# Tuning a minibinder against a Sushi domain-containing protein

The target was a Sushi domain-containing protein from Percomorphaceae.

Target sequence: MKMKMRTIIQSCVLFLWMQALTFVRSQDCTLEEFVNGPLYDSNFDISGLDPSYPGRKQVSVSCRVGYSGFFKLLCVEGKWLSQGTRCQPI

Starting minibinder: SPKLEKLLKELAELFKLLFTLTQLVPINQNIVIMIFLQPPESEEGEEENERTINELFEIIAKIEKMIMIVRKRILEVLAEMLEEEEAEQ

This is the structural model for those sequences.
């Protein structure tokens, strides 16, 4: 009886510790990751962007002079998702 | 002991709740992603989608807060179970 109860308690504590180690839901996304990733090209004007954004943040990206489009980013679990029209020559 | 039995029942219910809350986070996050990736039909549609995404993120944050509260209560119940077992020696 007593050994089984301590085993149950120890197992529950270990389970909660393992869950806590994997509990990372809202990671930041960085400008560096965008610029070095597949979504970026030089037609975007990144001068107005912050170096880092919190998770669950939507970000609009401007085009350079002479280019037109609308491009939005969403930071989810430390990764950028995108939607919209890339910047193309006017 | 009747006190230990009560604690074990509470512990079981807390783990059931933890499991349910943990599953709701990715479900709601997938809904956010689906809404984000849909092209808006109009400027009003885009604004509505943005508002809906923000509301869903607020719901997810509340669920995550509830998860932390439940985890804390589980640890408290486990401590009470250990104290009760030691007192019965």
């Amino acid at each position: 009886m007593k050994m089984k109860m301590r085993t149950i308690i120890q197992s529950c504590v270990l389970f909660l510790w393992m869950q806590a180690l994997t509990f990372v839901r809202s990671q930041d996304c960085t400008l560096e990751e965008f610029v070095n990733g597949p979504l970026y090209d030089s037609n975007f004007d990144i001068s107005g962007l912050d170096p880092s954004y919190p998770g669950r943040k939507q970000v609009s990206v401007s085009c350079r002079v002479g280019y037109s489009g609308f491009f939005k980013l969403l930071c989810v679990e430390g990764k950028w998702l995108s939607q919209g029209t890339r910047c193309q020559p006017i | 002991s009747p006190k230990l039995e009560k604690l074990l029942k509470e512990l079981a219910e807390l783990f059931k709740l933890l499991f349910t809350l943990t599953q709701l986070v990715p479900i709601n996050q997938n809904i956010v992603i689906m809404i984000f990736l849909q092209p808006p039909e109009s400027e009003e549609g885009e604004e509505e989608n943005e508002r809906t995404i923000n509301e869903l993120f607020e719901i997810i944050a509340k669920i995550e807060k509830m998860i932390m509260i439940v985890r804390k209560r589980i640890l408290e119940v486990l401590a009470e179970m250990l104290e009760e077992e030691e007192a019965e020696q």

Every structure and binding outcome described here was computed, and none was measured.

## The middle of helix 2 and target Q58

Swapping in I53->Q left the binder with far weaker predicted binding than the starting design. In the binder's second helix, I53 had rested against Q58, on a strand of the target. With glutamine there, the model could not place the binder with confidence. This suggested that the position preferred a nonpolar side chain, even beside a polar partner.

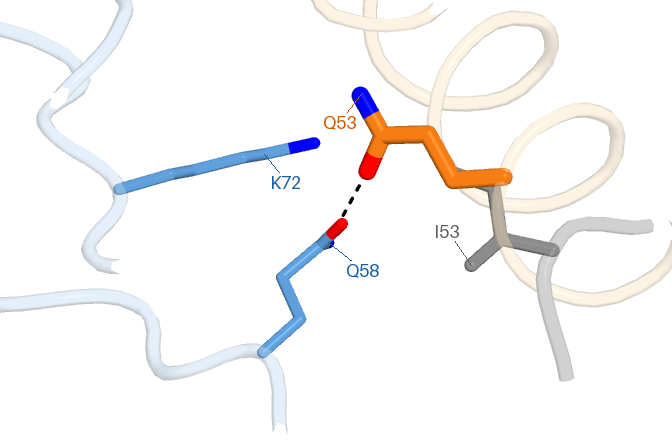
I53->Q near target Q58 and K72, with the old side chain in gray, the new one in orange and target residues in blue. In every panel, a dashed line is a polar contact in that particular model; the text goes by what most predictions agree on, which may be fewer bonds.

## Around the target's N-terminal helix

L4->M + Q29->P + I60->V + E85->D came out as a predicted impairment. Binder M4 still touched target M5, and V60 still met target R56. The shorter D85 kept target M5 but lost target K2, while P29 gave up a hydrogen bond to target E77. Elsewhere, binder L8 left target M5 and binder E50 picked up target Q58. Proline tends to disrupt helices, which made it a plausible but unproven culprit.

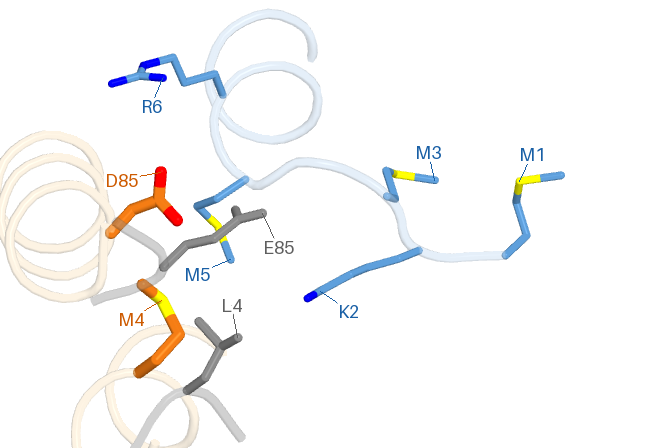
E85->D and L4->M beside target K2, M5 and R6.

In terms of predicted binding, L4->M alone was neither a gain nor a loss. Both leucine and methionine lay against target M5, so either hydrophobic side chain seemed adequate at the start of helix 1. The previous loss therefore probably involved the other swaps.

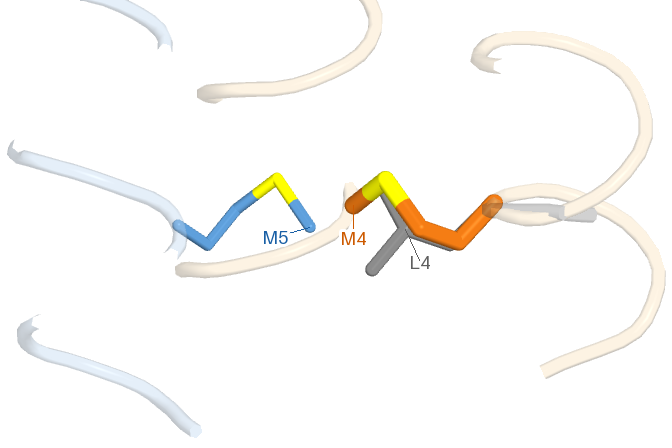
L4->M next to target M5.

Carrying L78->M, the binder was predicted to be about level with the starting design, still the best design so far. Methionine kept leucine's contacts from helix 2 to target I9 and C12, as one might expect of a similarly sized nonpolar residue. Nearby, binder L11 gained target C12, while binder L8 lost target M5 and binder M81 lost target I9.

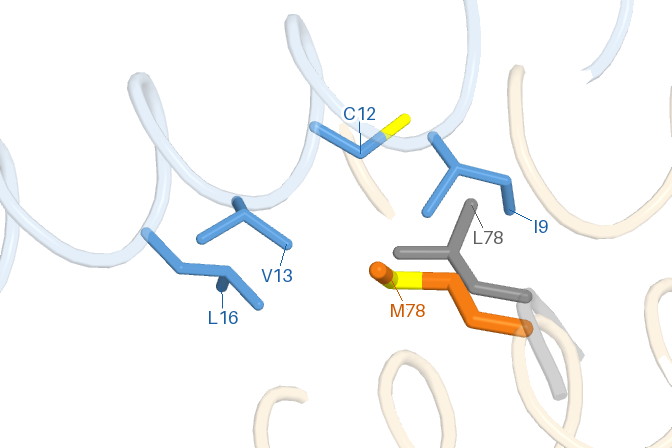
L78->M with target I9, C12, V13 and L16.

## Target K72 and the wider binding face

With E46->D swapped in, the modelled binder did about as well as the best design so far. Aspartate is a carbon shorter than glutamate, but it kept the negative charge and the salt bridge from helix 2 to target K72.

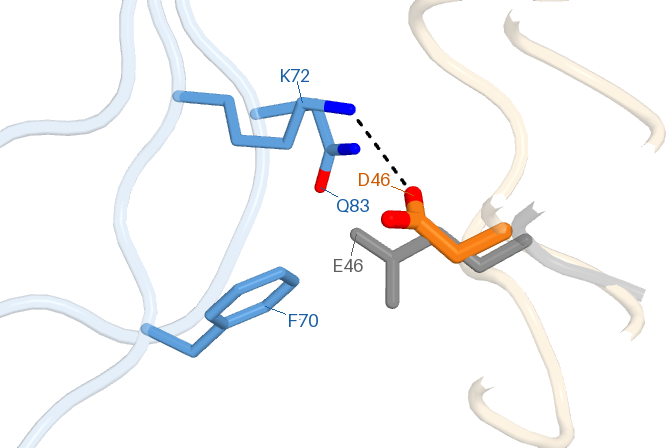
E46->D with target F70, K72 and Q83.

The prediction for L11->F + E46->M + E64->Y + R71->L was a large impairment. Binder E46 and E64 had formed salt bridges with target K72 and R56, respectively. Binder R71 had hydrogen-bonded to the backbone of target L16 and touched target A20, while L11 had only grazed target C12. The new side chains could supply neither those bridges nor R71's hydrogen bond, but without a reliable bound structure the damage could not be traced to one swap.

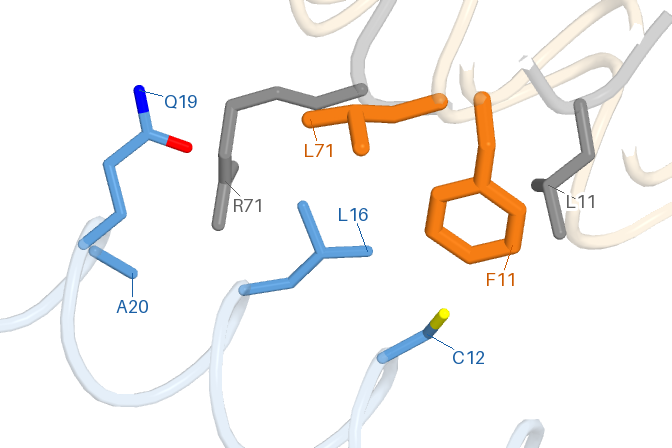
R71->L and L11->F overlaid on the earlier design's pose, near target C12, L16, Q19 and A20.

For computed binding, F15->V + F36->L + I67->G + L78->Y was a long step backward, and the mutant's placement was uncertain. In helix 1, binder F15 had sat against target C12, F15 and L16, and binder F36 had spanned target K72, L73, L74, L81, S82 and Q83. Shrinking both probably cost nonpolar surface. Glycine also removed the side chain that had met target F23, and tyrosine may have crowded target I9 and C12.

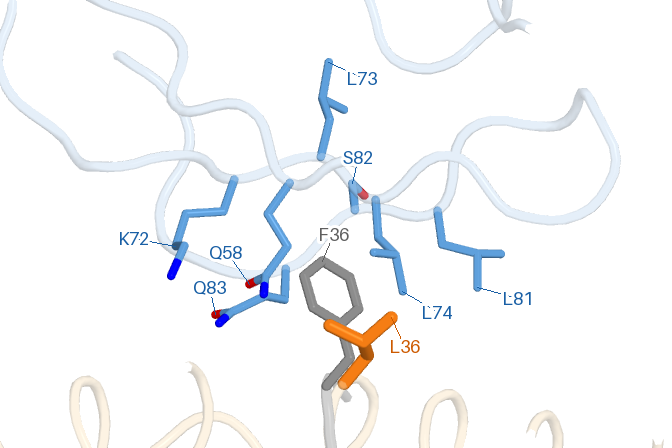
F36->L overlaid on the earlier design's pose, among target K72, L73, L74, L81, S82 and Q83.

A binder carrying E46->V was expected to bind much like the best design so far. Valine lost the salt bridge and only brushed target F70 and K72, while binder L11 gained a contact with target C12. The bridge thus appeared dispensable, perhaps because water competes well for charged groups at a protein's surface.

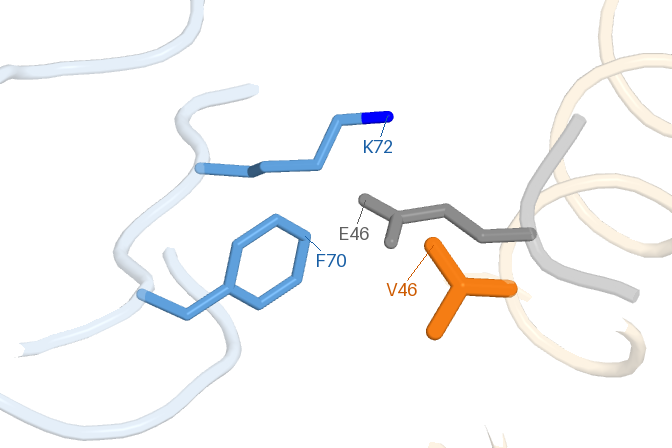
E46->V beside target F70 and K72.

## The target's strands, from L81 to R56 and Q58

Swapping in F36->I + F57->Q + L82->A + Q89->Y gave a much weaker predicted binder, with no dependable docking arrangement. The mutant lost both the F36 ring on the target's strands and the F57 ring against target R56 and L74. Alanine shortened the side chain that had reached target I9, and tyrosine replaced the terminal glutamine beside target K2. Lost hydrophobic packing was a likely cause, though the swaps were not separated.

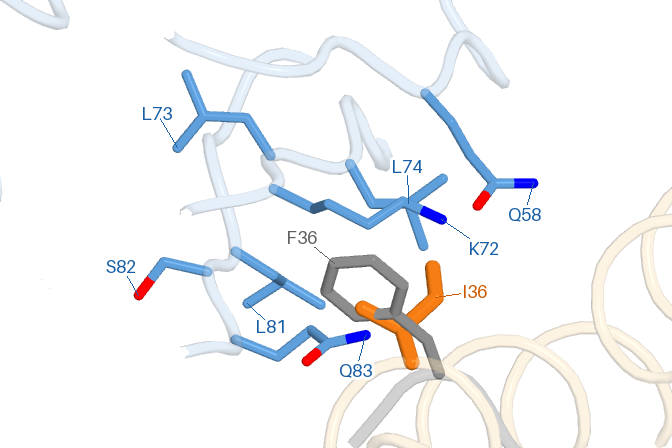
F36->I overlaid on the earlier design's pose, with target K72, L74, L81 and Q83.

I33->Y + E64->R + L75->I + E86->Q registered as a computed impairment. Binder Y33 kept target L81 and added target V76. Reversing the charge at binder position 64 moved its salt bridge from target R56 to target E77. I75 only skimmed target L16, and Q86 lost a faint contact with target R6.

The neighbors shifted too: binder F57 and R71 gained packing against target V76 and L16, while binder F36 and I53 lost target K72 and Q58. The new contacts apparently did not make up for the old ones, and the starting design stayed in place.

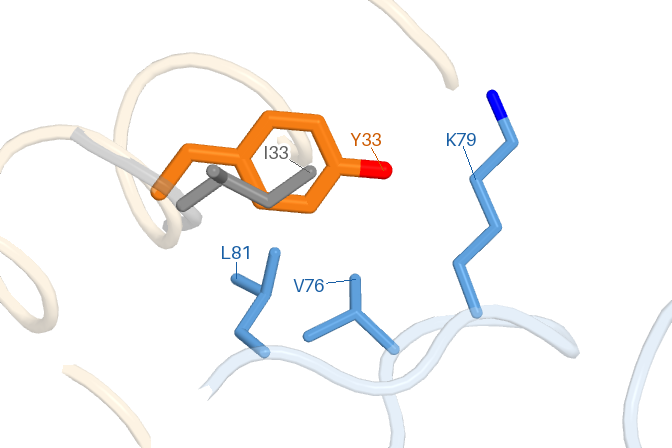
I33->Y near target V76, K79 and L81.

In terms of predicted binding, F57->Y was an improvement over the best design so far. Phenylalanine, midway along helix 2, had touched target R56 and L74, whereas tyrosine kept only R56. Binder Q29 also lost its hydrogen bond to target E77, so the contacts did not explain the gain. A ring with a polar hydroxyl may simply have suited the arginine's surroundings better. The swap was carried forward.

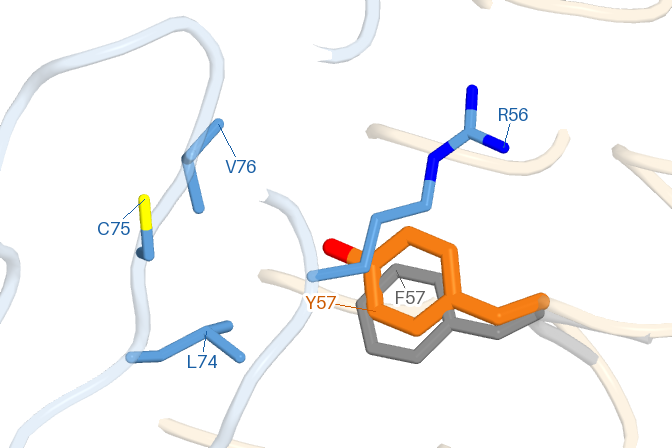
F57->Y with target R56, L74, C75 and V76.

Carrying N49->A + E50->A + I53->V + N54->D on top of Y57, the binder was predicted to be stronger again. A50 gave up glutamate's salt bridge to target K72 and made a backbone hydrogen bond with target Q58. D54 turned a glancing contact with that same glutamine into a hydrogen bond, and V53 stayed against it, nonpolar as isoleucine had been. Position 49 had no lasting target contact before or after.

Better hydrogen bonding around target Q58 may have helped, as may alanine's preference for helices, but the credit belonged to the group. All four swaps joined Y57 in the best design so far.

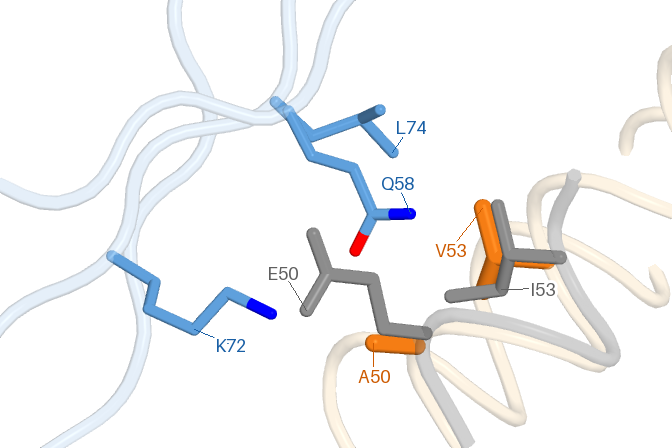
E50->A and I53->V with target Q58, K72 and L74.

## The far end of helix 1

Swapping in I33->L + F36->L + E46->R + E85->R made modelled binding far weaker and left no trustworthy complex. Binder I33 had met target L81, next to the strand patch covered by binder F36. E46 had touched target F70, paired with target K72 and hydrogen-bonded to target Q83, and E85 had lain against target M5. Arginine at position 46 might have repelled the target's lysine. Losing the F36 ring was another suspect, shared with earlier severe losses.

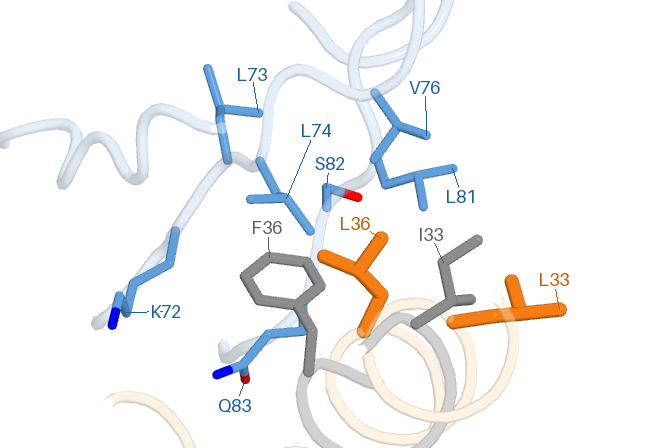
F36->L and I33->L overlaid on the earlier design's pose, near target K72, L74, V76, L81 and Q83.

M34->R was a predicted wash. Although position 34 sat between interface residues in helix 1, neither side chain engaged the target consistently. A helix turns about 100 degrees per residue, so the new charge probably pointed away from the interface.

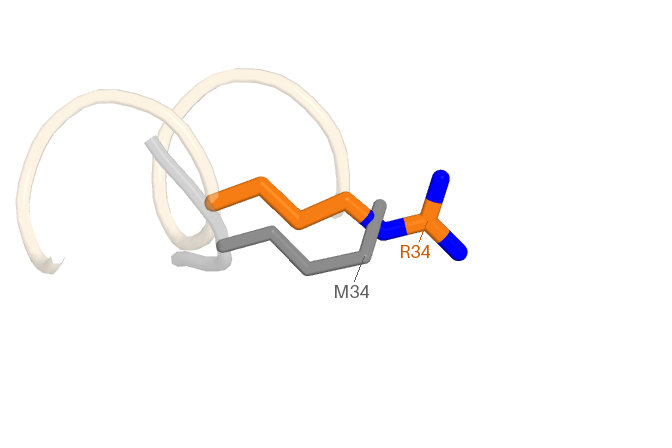
M34->R, with no target residue close enough to be drawn.

## Helix 2 opposite target R56

For expected binding, L4->V + F19->K + D54->P + Y57->F was a step backward. Binder V4 still reached target M5, but K19 lost the contact its aromatic predecessor had made with target F15. P54 lost the hydrogen bond to target Q58, and F57 again touched both target R56 and L74.

Binder A50 also lost its bond with target Q58, and E46 let go of target F70 and Q83, consistent with proline disturbing helix 2. New contacts from binder Q29 and I33 to target E77 and V76 evidently did not compensate.

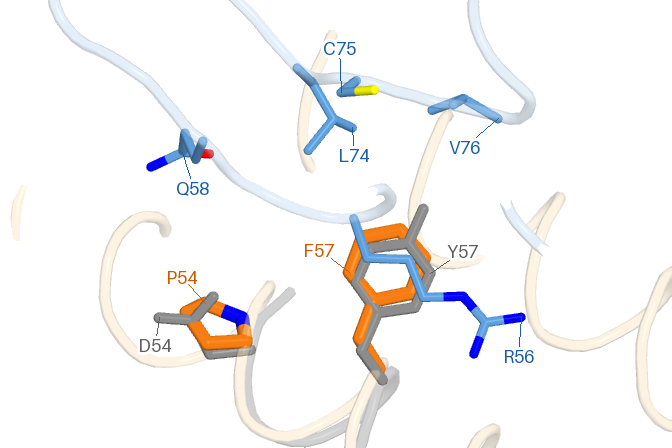
Y57->F and D54->P with target R56, Q58, L74 and V76.

Carrying only Y57->F, the binder was predicted to be far weaker than the best design so far. Phenylalanine kept target R56 and regained target L74, so again the contacts offered no explanation. Still, single swaps in both directions now favored tyrosine. The drop was also larger than in the previous mutant, which contained the same swap, a warning against assuming that effects add up.

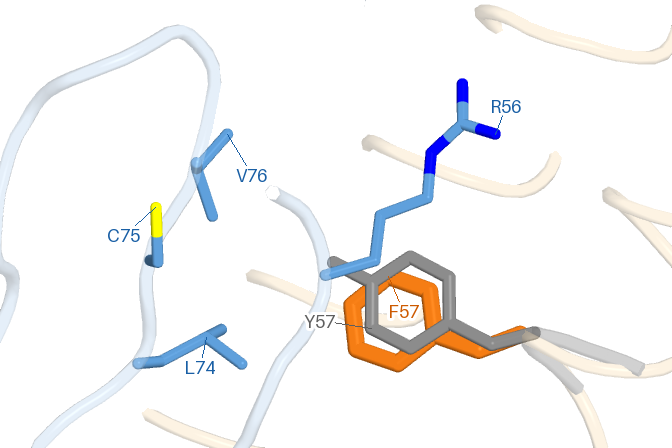
Y57->F with target R56, L74, C75 and V76.

## Helix 2 along the target's helix

With I67->F swapped in, the binder ended up weaker in the prediction. Isoleucine had leaned on target F23, and the larger ring reached target Q19 as well. However, binder R71 lost its hydrogen bond to that glutamine, and binder E46 lost its own to target Q83. The added bulk may have unsettled those polar contacts.

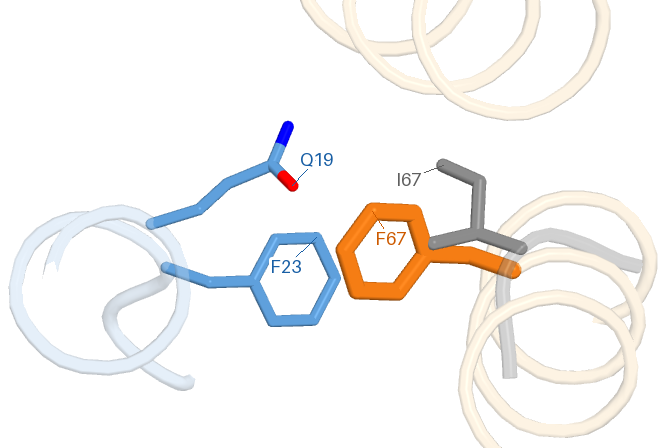
I67->F beside target Q19 and F23.

E84->Q came out as a computed draw and was not kept. Neither residue held a contact with the target from this spot late in helix 2, so the charge seemed unimportant. Binder L37 and R71 gained contacts with target L81 and A20, to no evident benefit.

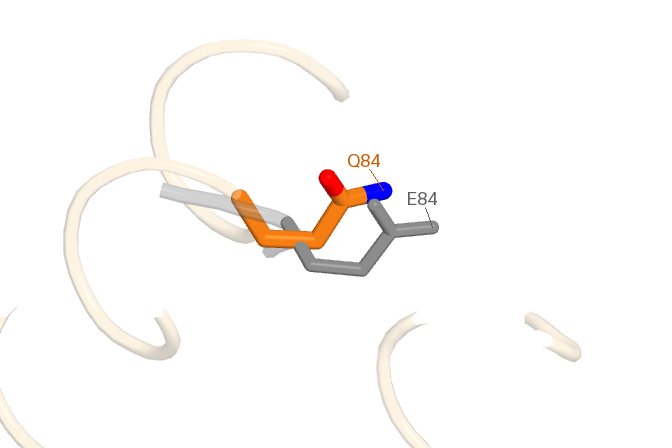
E84->Q, with no target residue near enough to appear.

In terms of predicted binding, L18->W + R71->M + M81->W + Q89->W was a large step backward, with no convincing bound arrangement. Binder L18 had lightly touched target L16 and Q19, M81 had rested on target M5, and Q89 had grazed target K2. Tryptophans may have been too bulky at these sites. Methionine also could not replace R71's hydrogen bonds to target Q19 and the backbone of target L16, though that loss was not tested alone.

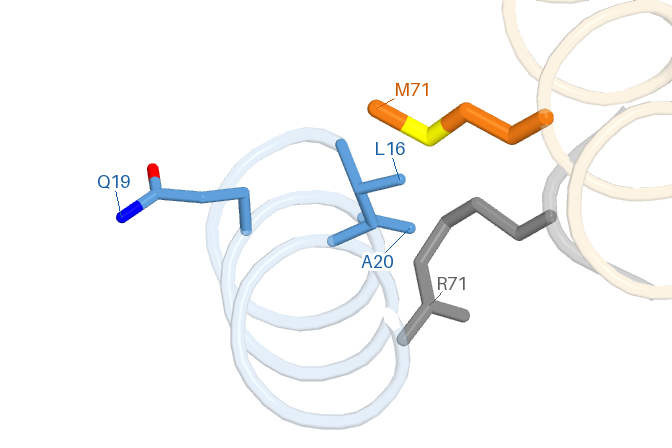
R71->M near target L16, Q19 and A20.

## What this target wants from a binder

The best design overall carried N49->A + E50->A + I53->V + N54->D + F57->Y and was predicted to bind better than the start, with a confidently modelled interface.

Final sequence: SPKLEKLLKELAELFKLLFTLTQLVPINQNIVIMIFLQPPESEEGEEEAARTVDELYEIIAKIEKMIMIVRKRILEVLAEMLEEEEAEQ

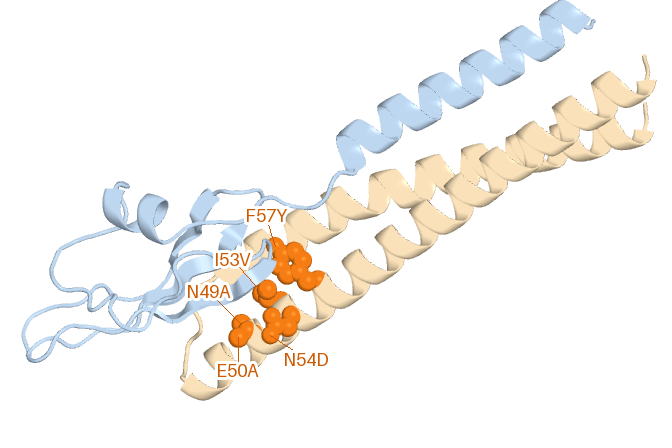
The whole final complex, with the target in pale blue, the binder in pale orange and side chains that differ from the start as orange spheres.

On the target's strands, the predictions most clearly favored tyrosine over phenylalanine at binder position 57, against target R56. Around target Q58, they favored a branched nonpolar residue at 53 and did best with A49, A50, V53 and D54 together. Binder F36, flanked by I33, covered the patch around target L74 and L81. Every mutant that replaced F36 fared far worse, although each carried other swaps too.

Along the target's helix, the favored design presented a hydrophobic face including binder L4, L8, F15, F19, I67, I74, L75, L78 and L82. Binder T22 and R71 hydrogen-bonded to target Q19, and binder E64 paired with target R56 on the nearby strand. The case for keeping arginine at 71 and an acid at 64 rested on those contacts and on combined swaps.

The predictions tolerated methionine at binder positions 4 and 78, aspartate or valine at 46, and charge changes at 34 and 84. They argued directly against glutamine at 53 and phenylalanine at 67. More tentatively, they favored keeping prolines out of the middle of the helices, preserving the aromatic side chains at the interface, and not crowding the target's helix with large new rings.